# Replacements in a nanobody against Pseudomonas acyl carrier protein

The target is acyl carrier protein from Pseudomonas: MNNLESRLRDELAALLCIEPTQLSITAKFDELGVDSLIGLRFSRKVHDLTNIEIDIESVFDYPTLAQLAAFLNTLLNDSDLSAPIAEGTR

The starting nanobody, numbered sequentially along the chain, is: QVQLVESGGGLVQSGDSLRLSCTASGRTSGINLMGWYRQAPGKRRELVADIAVGGLITYADSVKGRFTISRDNTKDTVYLQMNSLKPEDTAVYYCNALRWVNDDDYWGKGTQVTVSS

In silico complex, binder last:
């Protein structure tokens, strides 16, 4: 599966030096051992993956991979909503 | 909704270079990831390289240092520069594009790369 959630899981697992299959997408980041340094590195990976700049506090506002991926997908979907899909306007 | 057209494949000798290109057309907004997979006879299709909308690049270990993925400024075209080609690089190379929001996954028809010794 090559969706955003699984790519984020892969990136965070690498930062934590564990296998992706060991990383629960519903566990909170602090339960997974994410400290402020790992969180900062992870937010940079999020930007490199999605071109979305989130501040480090957003990782705590969406404290699981599932929640963060869902939030990021809403931001990506909003970008698509601005695409010219209204055939009557062009 | 999205069509991918590869070009640049061919027959070359060991040590040669080739450059593949892939152009996406259609409803291309929101494509978040583009890249290259390859499939040799009798083997599974494997990732070669991909590039994400934010710029993150991933390479298979077998091609690191020899292949370079890049994209143009519009993100509708990606390139794979293949240097120091080896016979084991012989495969059909497929362009892939992915939109994460709906797990939309698009594939080109593939281009043959053959590397003779």
């Amino acid at each position: 599966m090559n969706n955003l959630e699984s790519r984020l899981r892969d990136e965070l697992a690498a930062l934590l030096c564990i296998e992706p299959t060991q990383l629960s997408i519903t566990a909170k980041f602090d339960e997974l051992g994410v400290d402020s340094l790992i969180g900062l590195r992870f937010s940079r990976k999020v930007h490199d993956l999605t071109n979305i700049e989130i501040d480090i506090e957003s990782v705590f506002d969406y404290p699981t991979l599932a929640q963060l991926a869902a939030f990021l997908n809403t931001l990506l979907n909003d970008s698509d909503l601005s695409a010219p899909i209204a055939e009557g306007t062009r | 909704q999205v069509q991918l057209v590869e070009s640049g494949g061919g027959l070359v000798q060991s040590g040669d270079s080739l450059r593949l290109s892939c152009t996406a057309s259609g409803r291309t907004s929101g494509i978040n990831l583009m890249g290259w997979y390859r499939q040799a006879p009798g083997k599974r299709r494997e990732l070669v390289a991909d590039i994400a909308v934010g710029g993150l690049i991933t390479y298979a270990d077998s091609v690191k240092g020899r292949f370079t993925i890049s994209r143009d400024n519009t993100k509708d075209t990606v390139y794979l520069q293949m240097n120091s080609l080896k016979p084991e690089d012989t495969a059909v190379y497929y362009c892939n594009a992915l939109r994460w929001v709906n797990d939309d996954d698009y594939w080109g028809k593939g281009t043959q790369v053959t590397v003779s010794s």

All structures and binding outcomes described here are computed, and none is measured.

## L33K and A52P

The starting design is the first parent. Its L33, in CDR1, grazes target N2 and R7, and its A52, in CDR2, rests against target L49. This candidate's predicted binding is far weaker than the parent's. No reliable pose emerges. Lysine may be repelled by target R7, or proline may distort CDR2.

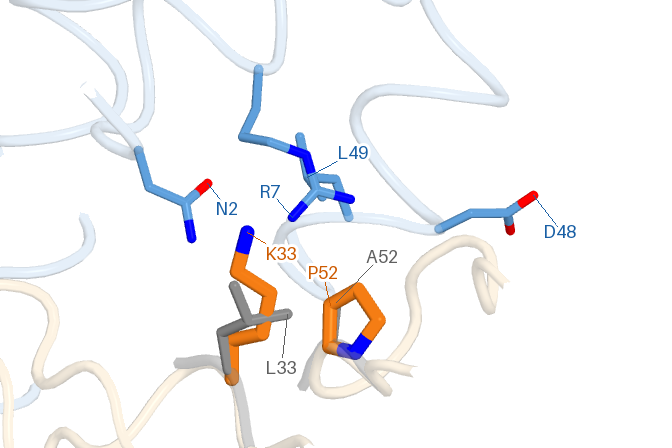
A52P and L33K, overlaid on the parent's pose near target N2, R7, D48 and L49, with old side chains gray, new ones orange and target residues blue. In every panel, a dashed line is a polar contact in that particular model; only those that persist from model to model count as bonds in the text.

## L56S, L98D and R99A

Binder L56, in CDR2, lies against target E11, D48 and L49 and shares a backbone hydrogen bond with D48. In CDR3, L98 contacts target N2 and R99 brushes target D80. Predicted affinity falls below the parent's. The pose is uncertain, and the lost leucine packing is one plausible cause.

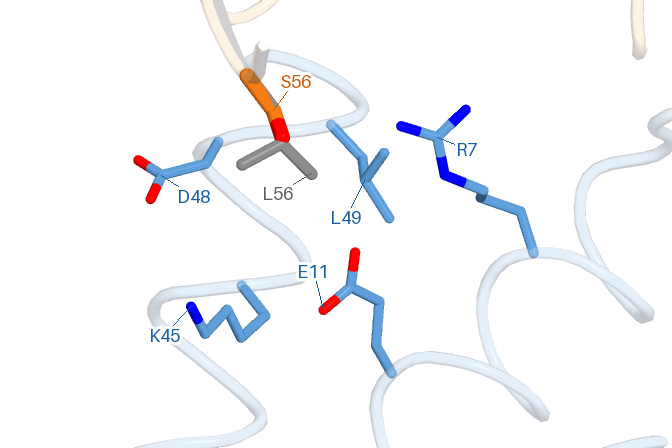
L56S beside target R7, E11, K45, D48 and L49.

## R27G and G55L

Binder R27, in CDR1, has no lasting contact, whereas G55, in CDR2, forms a backbone hydrogen bond with target D48. When these replacements enter the parent, modelled binding declines. The nanobody cannot be placed with confidence, perhaps because the bond needs a backbone shape that glycine adopts most easily.

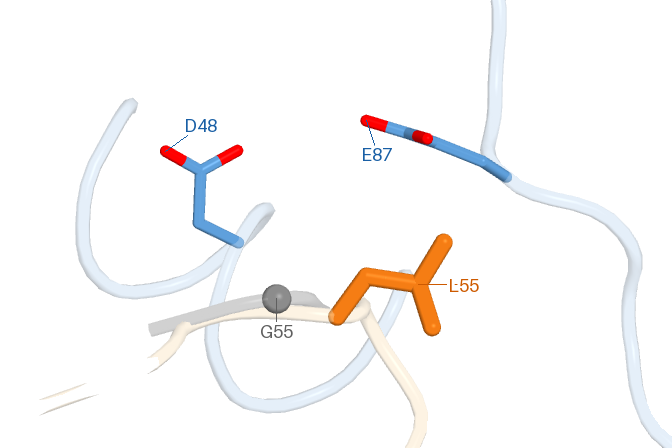
G55L with target D48 and E87.

## A52M and L98N

Binder A52 meets target L49, and binder L98 meets target N2. The pair seems to hurt predicted binding badly. No dependable pose results. Methionine, like proline, may fit poorly in the space that alanine occupies, although L98N could also contribute.

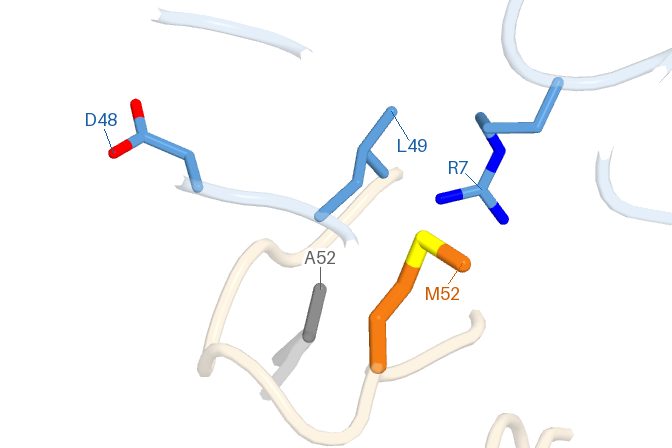
A52M near target R7, D48 and L49.

## R27D, L33Y and R99I

Binder R27 has no regular partner, L33 skims target N2 and R7, and R99 skims target D80. Binding is computed to be weaker than the parent's. The placement is unresolved, and such slight original contacts do not explain the loss.

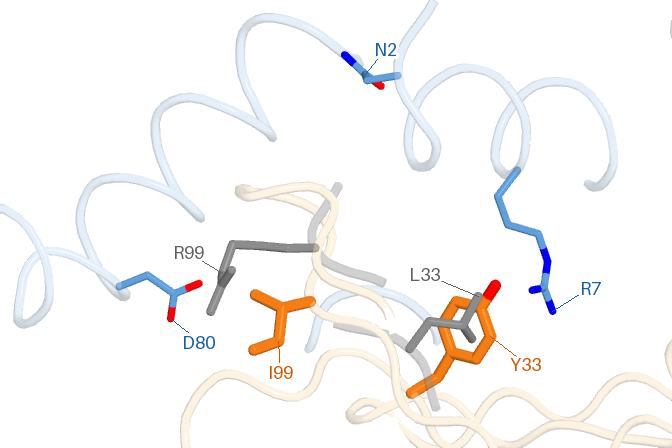
L33Y and R99I with target N2, R7 and D80.

## V53T and G54R

In CDR2, V53 sits against target T50, while G54 lightly borders target H47 through N51. The candidate's affinity is expected to sink below the parent's. Its pose is unreliable. Arginine may crowd the target backbone, or threonine may weaken a nonpolar contact.

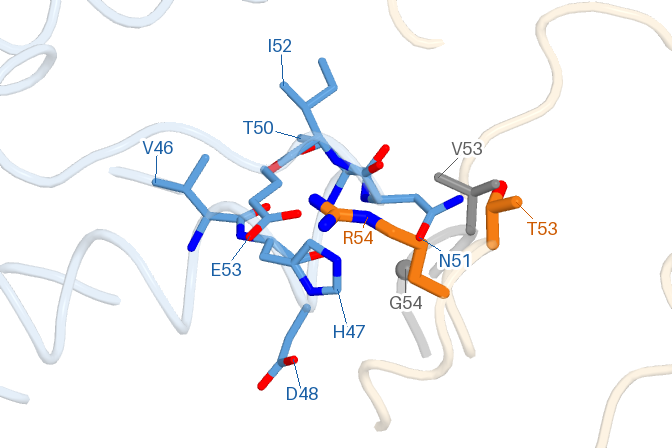
G54R and V53T, overlaid on the parent's pose near target H47, D48, T50 and N51.

## T58K

Binder T58, in CDR2, makes only glancing contact with target R7. With lysine introduced, predicted binding improves. K58 forms a salt bridge with target D10 and lies along target R7. Binder W100 also gains a hydrogen bond to the backbone of target L49, while binder L98 leaves target N2. Reaching the acidic D10 probably outweighs the repulsion from R7. This candidate becomes the parent.

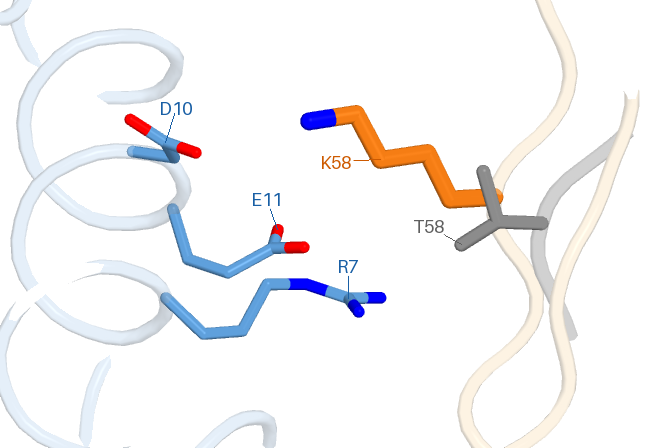
T58K with target R7, D10 and E11.

## L56R, K58S and W100F

Binder L56 covers target E11, K45, D48 and L49, and K58 pairs with target D10. W100, in CDR3, contacts target N3, L4, R7, L49 and L76 and hydrogen-bonds to the L49 backbone. Together the replacements seem to harm predicted binding.

R56 gains a salt bridge with target E11 but loses target K45. S58 holds no steady contact, and F100 gives up target R7 and the hydrogen bond, for which phenylalanine has no side-chain donor. The new salt bridge apparently cannot offset these losses.

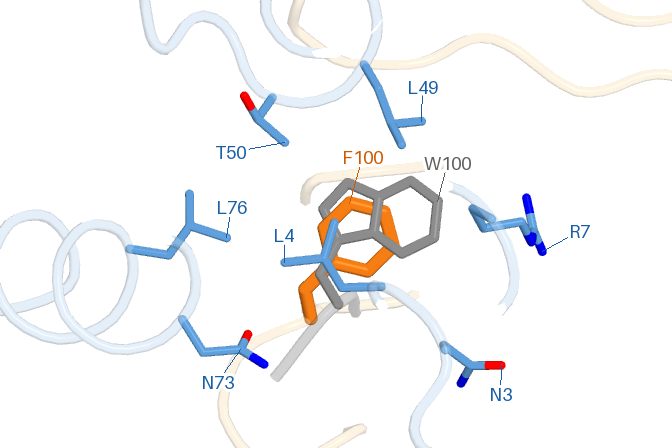
W100F among target N3, L4, R7, L49, T50 and L76.

## D50T, K58R and D103L

Binder D50, in CDR2, forms a salt bridge with target R7, and K58 forms one with target D10. D103, in CDR3, grazes target N2 and N3. Modelled binding is much weaker than the parent's. No credible pose remains. Removing the aspartate plausibly leaves target R7 uncompensated beside a positive binder residue at position 58.

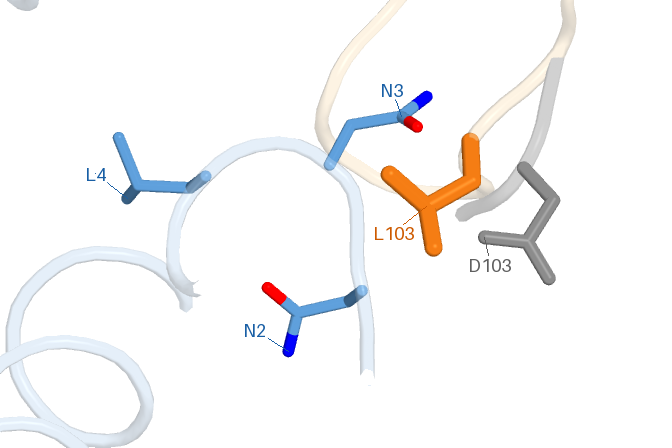
D103L, overlaid on the parent's pose near target N2, N3 and L4.

## D50S, G54D and L98R

Binder D50 pairs with target R7, G54 shares a backbone hydrogen bond with target D48, and L98 now contacts target N3. Predicted affinity drops far below the parent's. The pose is undetermined. Serine cannot keep the salt bridge, and the new aspartate may be repelled by target D48.

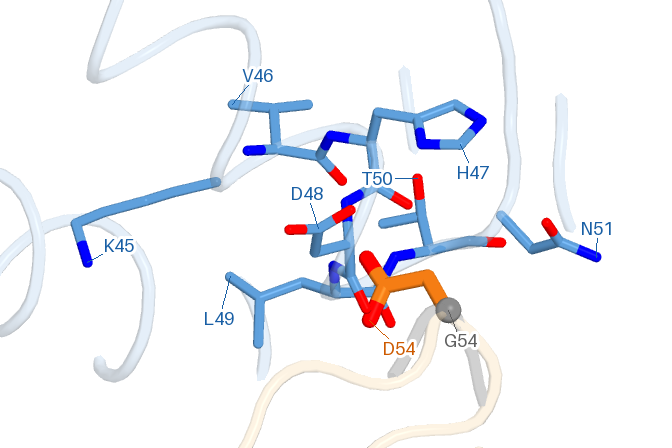
G54D, overlaid on the parent's pose near target K45 through N51.

## V53Q and K58N

Binder V53 rests on target T50, and K58 engages target R7 and D10. When both are replaced, computed binding declines sharply. No trustworthy placement is found, possibly because the two amides supply neither valine's compact nonpolar surface nor lysine's charge.

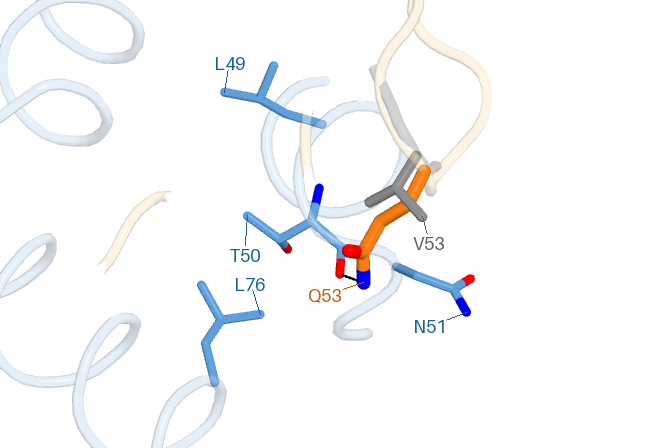
V53Q near target L49, T50, N51 and L76.

## L33V and L98Q

Binder L33 only brushes target R7, and L98 lies against target N3. The pair seems to help predicted binding. V33 has no persistent contact, while Q98 stays against target N3. Binder D103 gains a hydrogen bond to that asparagine, although W100 loses target R7 and its bond to target L49.

Glutamine may suit this polar spot through its combination of length and neutrality, which the aspartate, asparagine and arginine tried earlier lack. Neither replacement is tested alone, and both pass into the new parent.

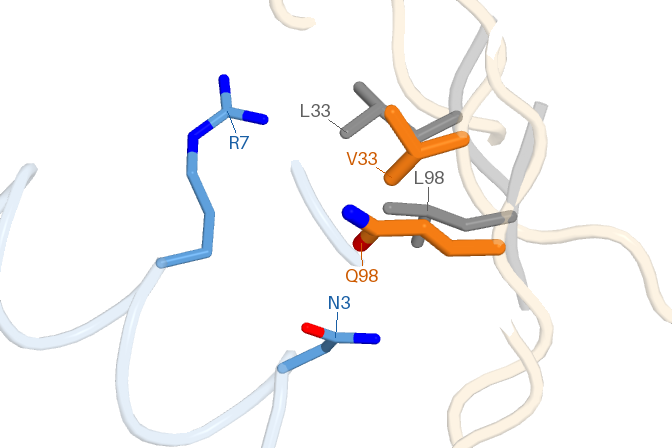
L98Q and L33V with target N3 and R7.

## G54S, G55Y and V101I

Binder G54 borders target H47 through N51, and G55 bonds to the backbone of target D48. V101, in CDR3, contacts target L76 and N77. Predicted binding is far weaker than the parent's. The complex has no well-defined pose, which again suggests that this glycine pair tolerates side chains poorly, though V101I may share responsibility.

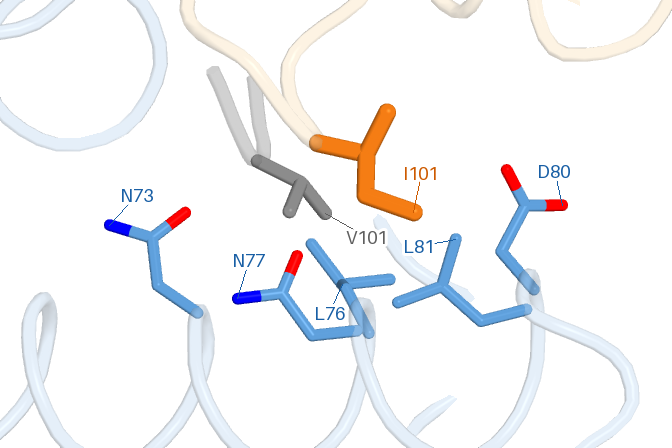
V101I near target N73, L76, N77, D80 and L81.

## D104L

Binder D104, in CDR3, has only marginal contact with target N3. Modelled affinity stays about level with the parent's. Leucine is equally peripheral, so the charge here probably matters little. The parent keeps D104.

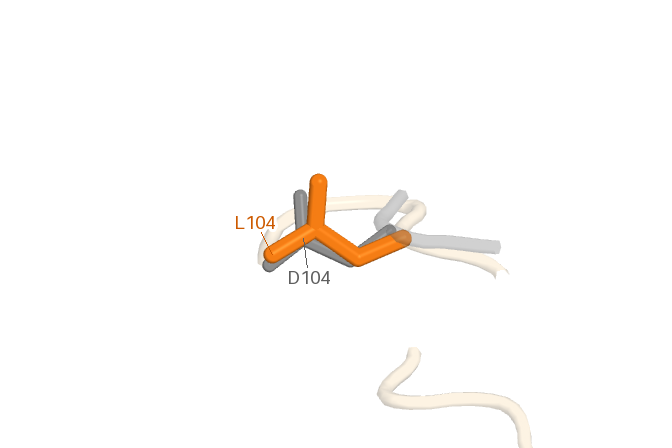
D104L, with no target residue close enough to be drawn.

## R27K, V33L and D105V

Binder R27 grazes target I85, V33 has no stable partner, and D105, in CDR3, grazes target N3. With these replacements, predicted binding improves. K27 makes no lasting contact, the restored L33 brushes target R7, and V105 remains at the fringe of target N3. These contacts do not account for the gain. The candidate becomes the parent.

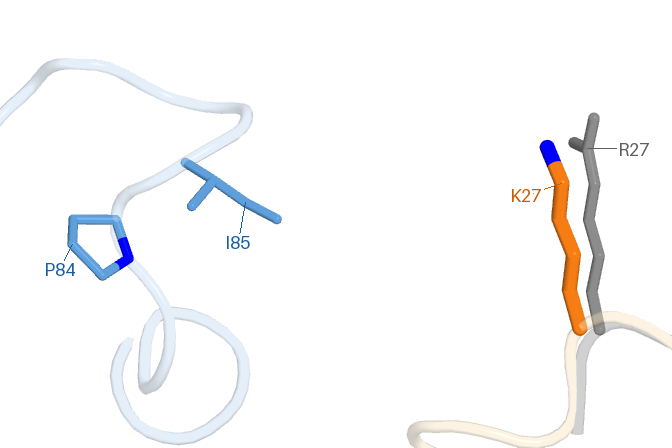
R27K near target P84 and I85.

## D50G and V101I

Binder D50 holds its salt bridge with target R7, and V101 lies against target L76 and N77. The combination seems to damage predicted binding severely. No convincing pose is obtained. As with threonine and serine at position 50, the missing negative charge is a likely cause, although V101I also appears in an earlier large loss.

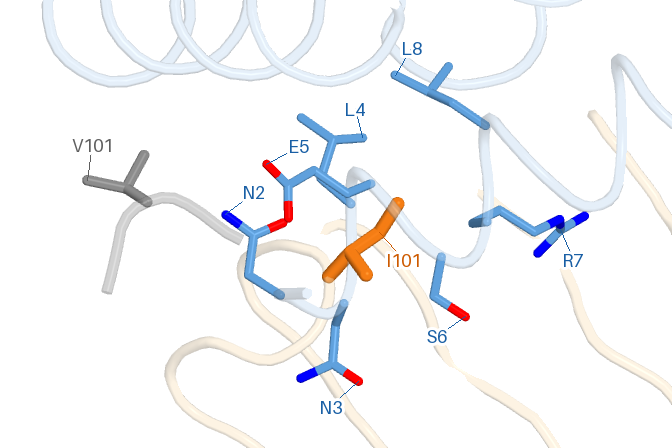
V101I, overlaid on the parent's pose, with target N2 through L8.

## G30L, D103E and V105Y

Binder G30, in CDR1, skims target D80, and V105 skims target N3. D103 contacts target N2 and N3, hydrogen-bonding to both the side chain and backbone of N3. Computed binding is much weaker than the parent's.

L30 remains marginal, and E103 retains only target N2. Y105 now contacts and hydrogen-bonds to target N3, and binder R99 gains a salt bridge with target D80. However, binder Q98 leaves target N3, and binder G54 loses a backbone bond with target L49. The longer glutamate and bulky tyrosine may disrupt a closely fitted polar network.

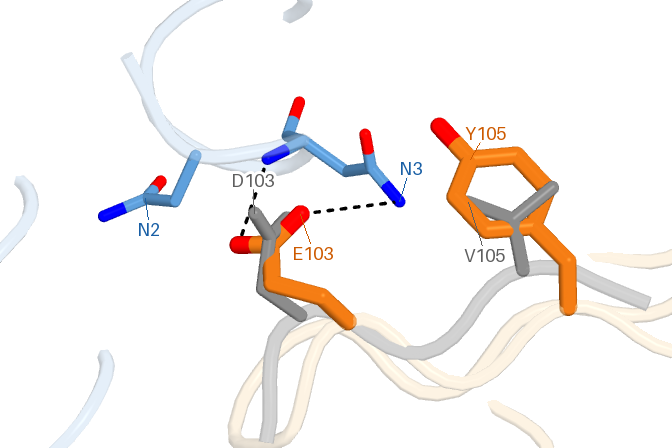
D103E and V105Y with target N2 and N3.

## G30S, L33N and W100D

Binder G30 and L33 lightly touch target D80 and R7, respectively, while W100 spreads across target N3, L4, L49, T50 and L76. Expected affinity falls far below the parent's. The pose is no longer secure, plausibly because a small, charged aspartate cannot cover this leucine-rich patch.

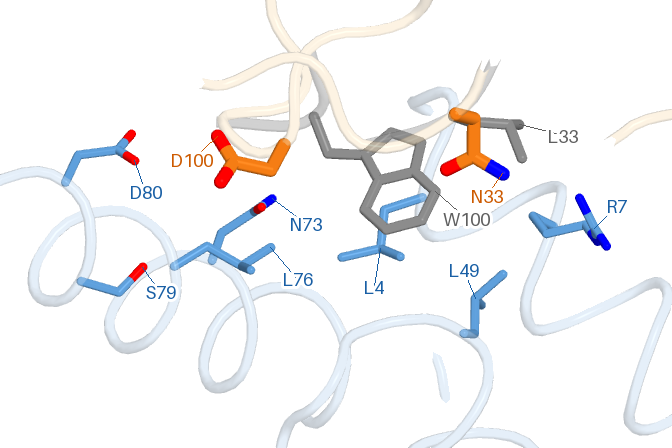
W100D and L33N, overlaid on the parent's pose near target L4, R7, L49, L76 and D80.

## The resulting design

The best design overall carries R27K, T58K, L98Q and D105V. It has a confidently modelled interface and is predicted to bind far better than the starting nanobody.

Its sequence is: QVQLVESGGGLVQSGDSLRLSCTASGKTSGINLMGWYRQAPGKRRELVADIAVGGLIKYADSVKGRFTISRDNTKDTVYLQMNSLKPEDTAVYYCNAQRWVNDDVYWGKGTQVTVSS

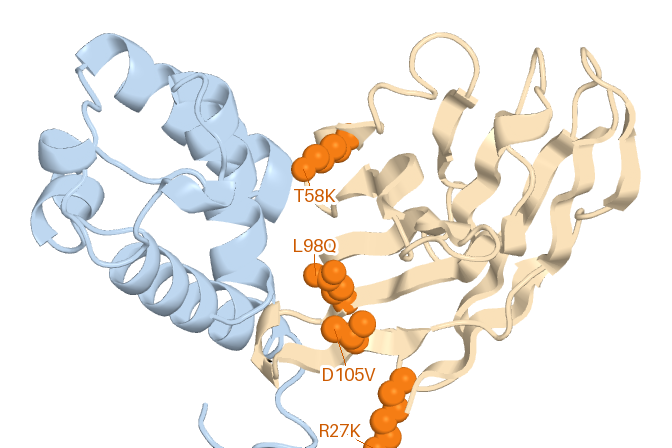
The whole final complex, with the target pale blue, the binder pale orange and side chains that differ from the start as orange spheres.

## What the target wants from a binder

The predictions favor an interface carried by CDR2 and CDR3. Binder W100 provides a large aromatic surface for target L4, L49 and L76, with V101 alongside on target L76 and N77. Small A52 and nonpolar V53 and L56 cover target D48 through T50, while G54 and G55 bond to the target backbone.

Around this core, they favor aspartate at binder position 50 for target R7 and lysine at 58 for target D10. Target N3 appears best served by a neutral glutamine at binder position 98 and a short, hydrogen-bonding aspartate at 103.

The predictions argue against removing the charge at binder position 50, enlarging A52 or the two CDR2 glycines, shrinking W100, or replacing D103. Because these changes all come in combination with others, their individual costs remain inferences.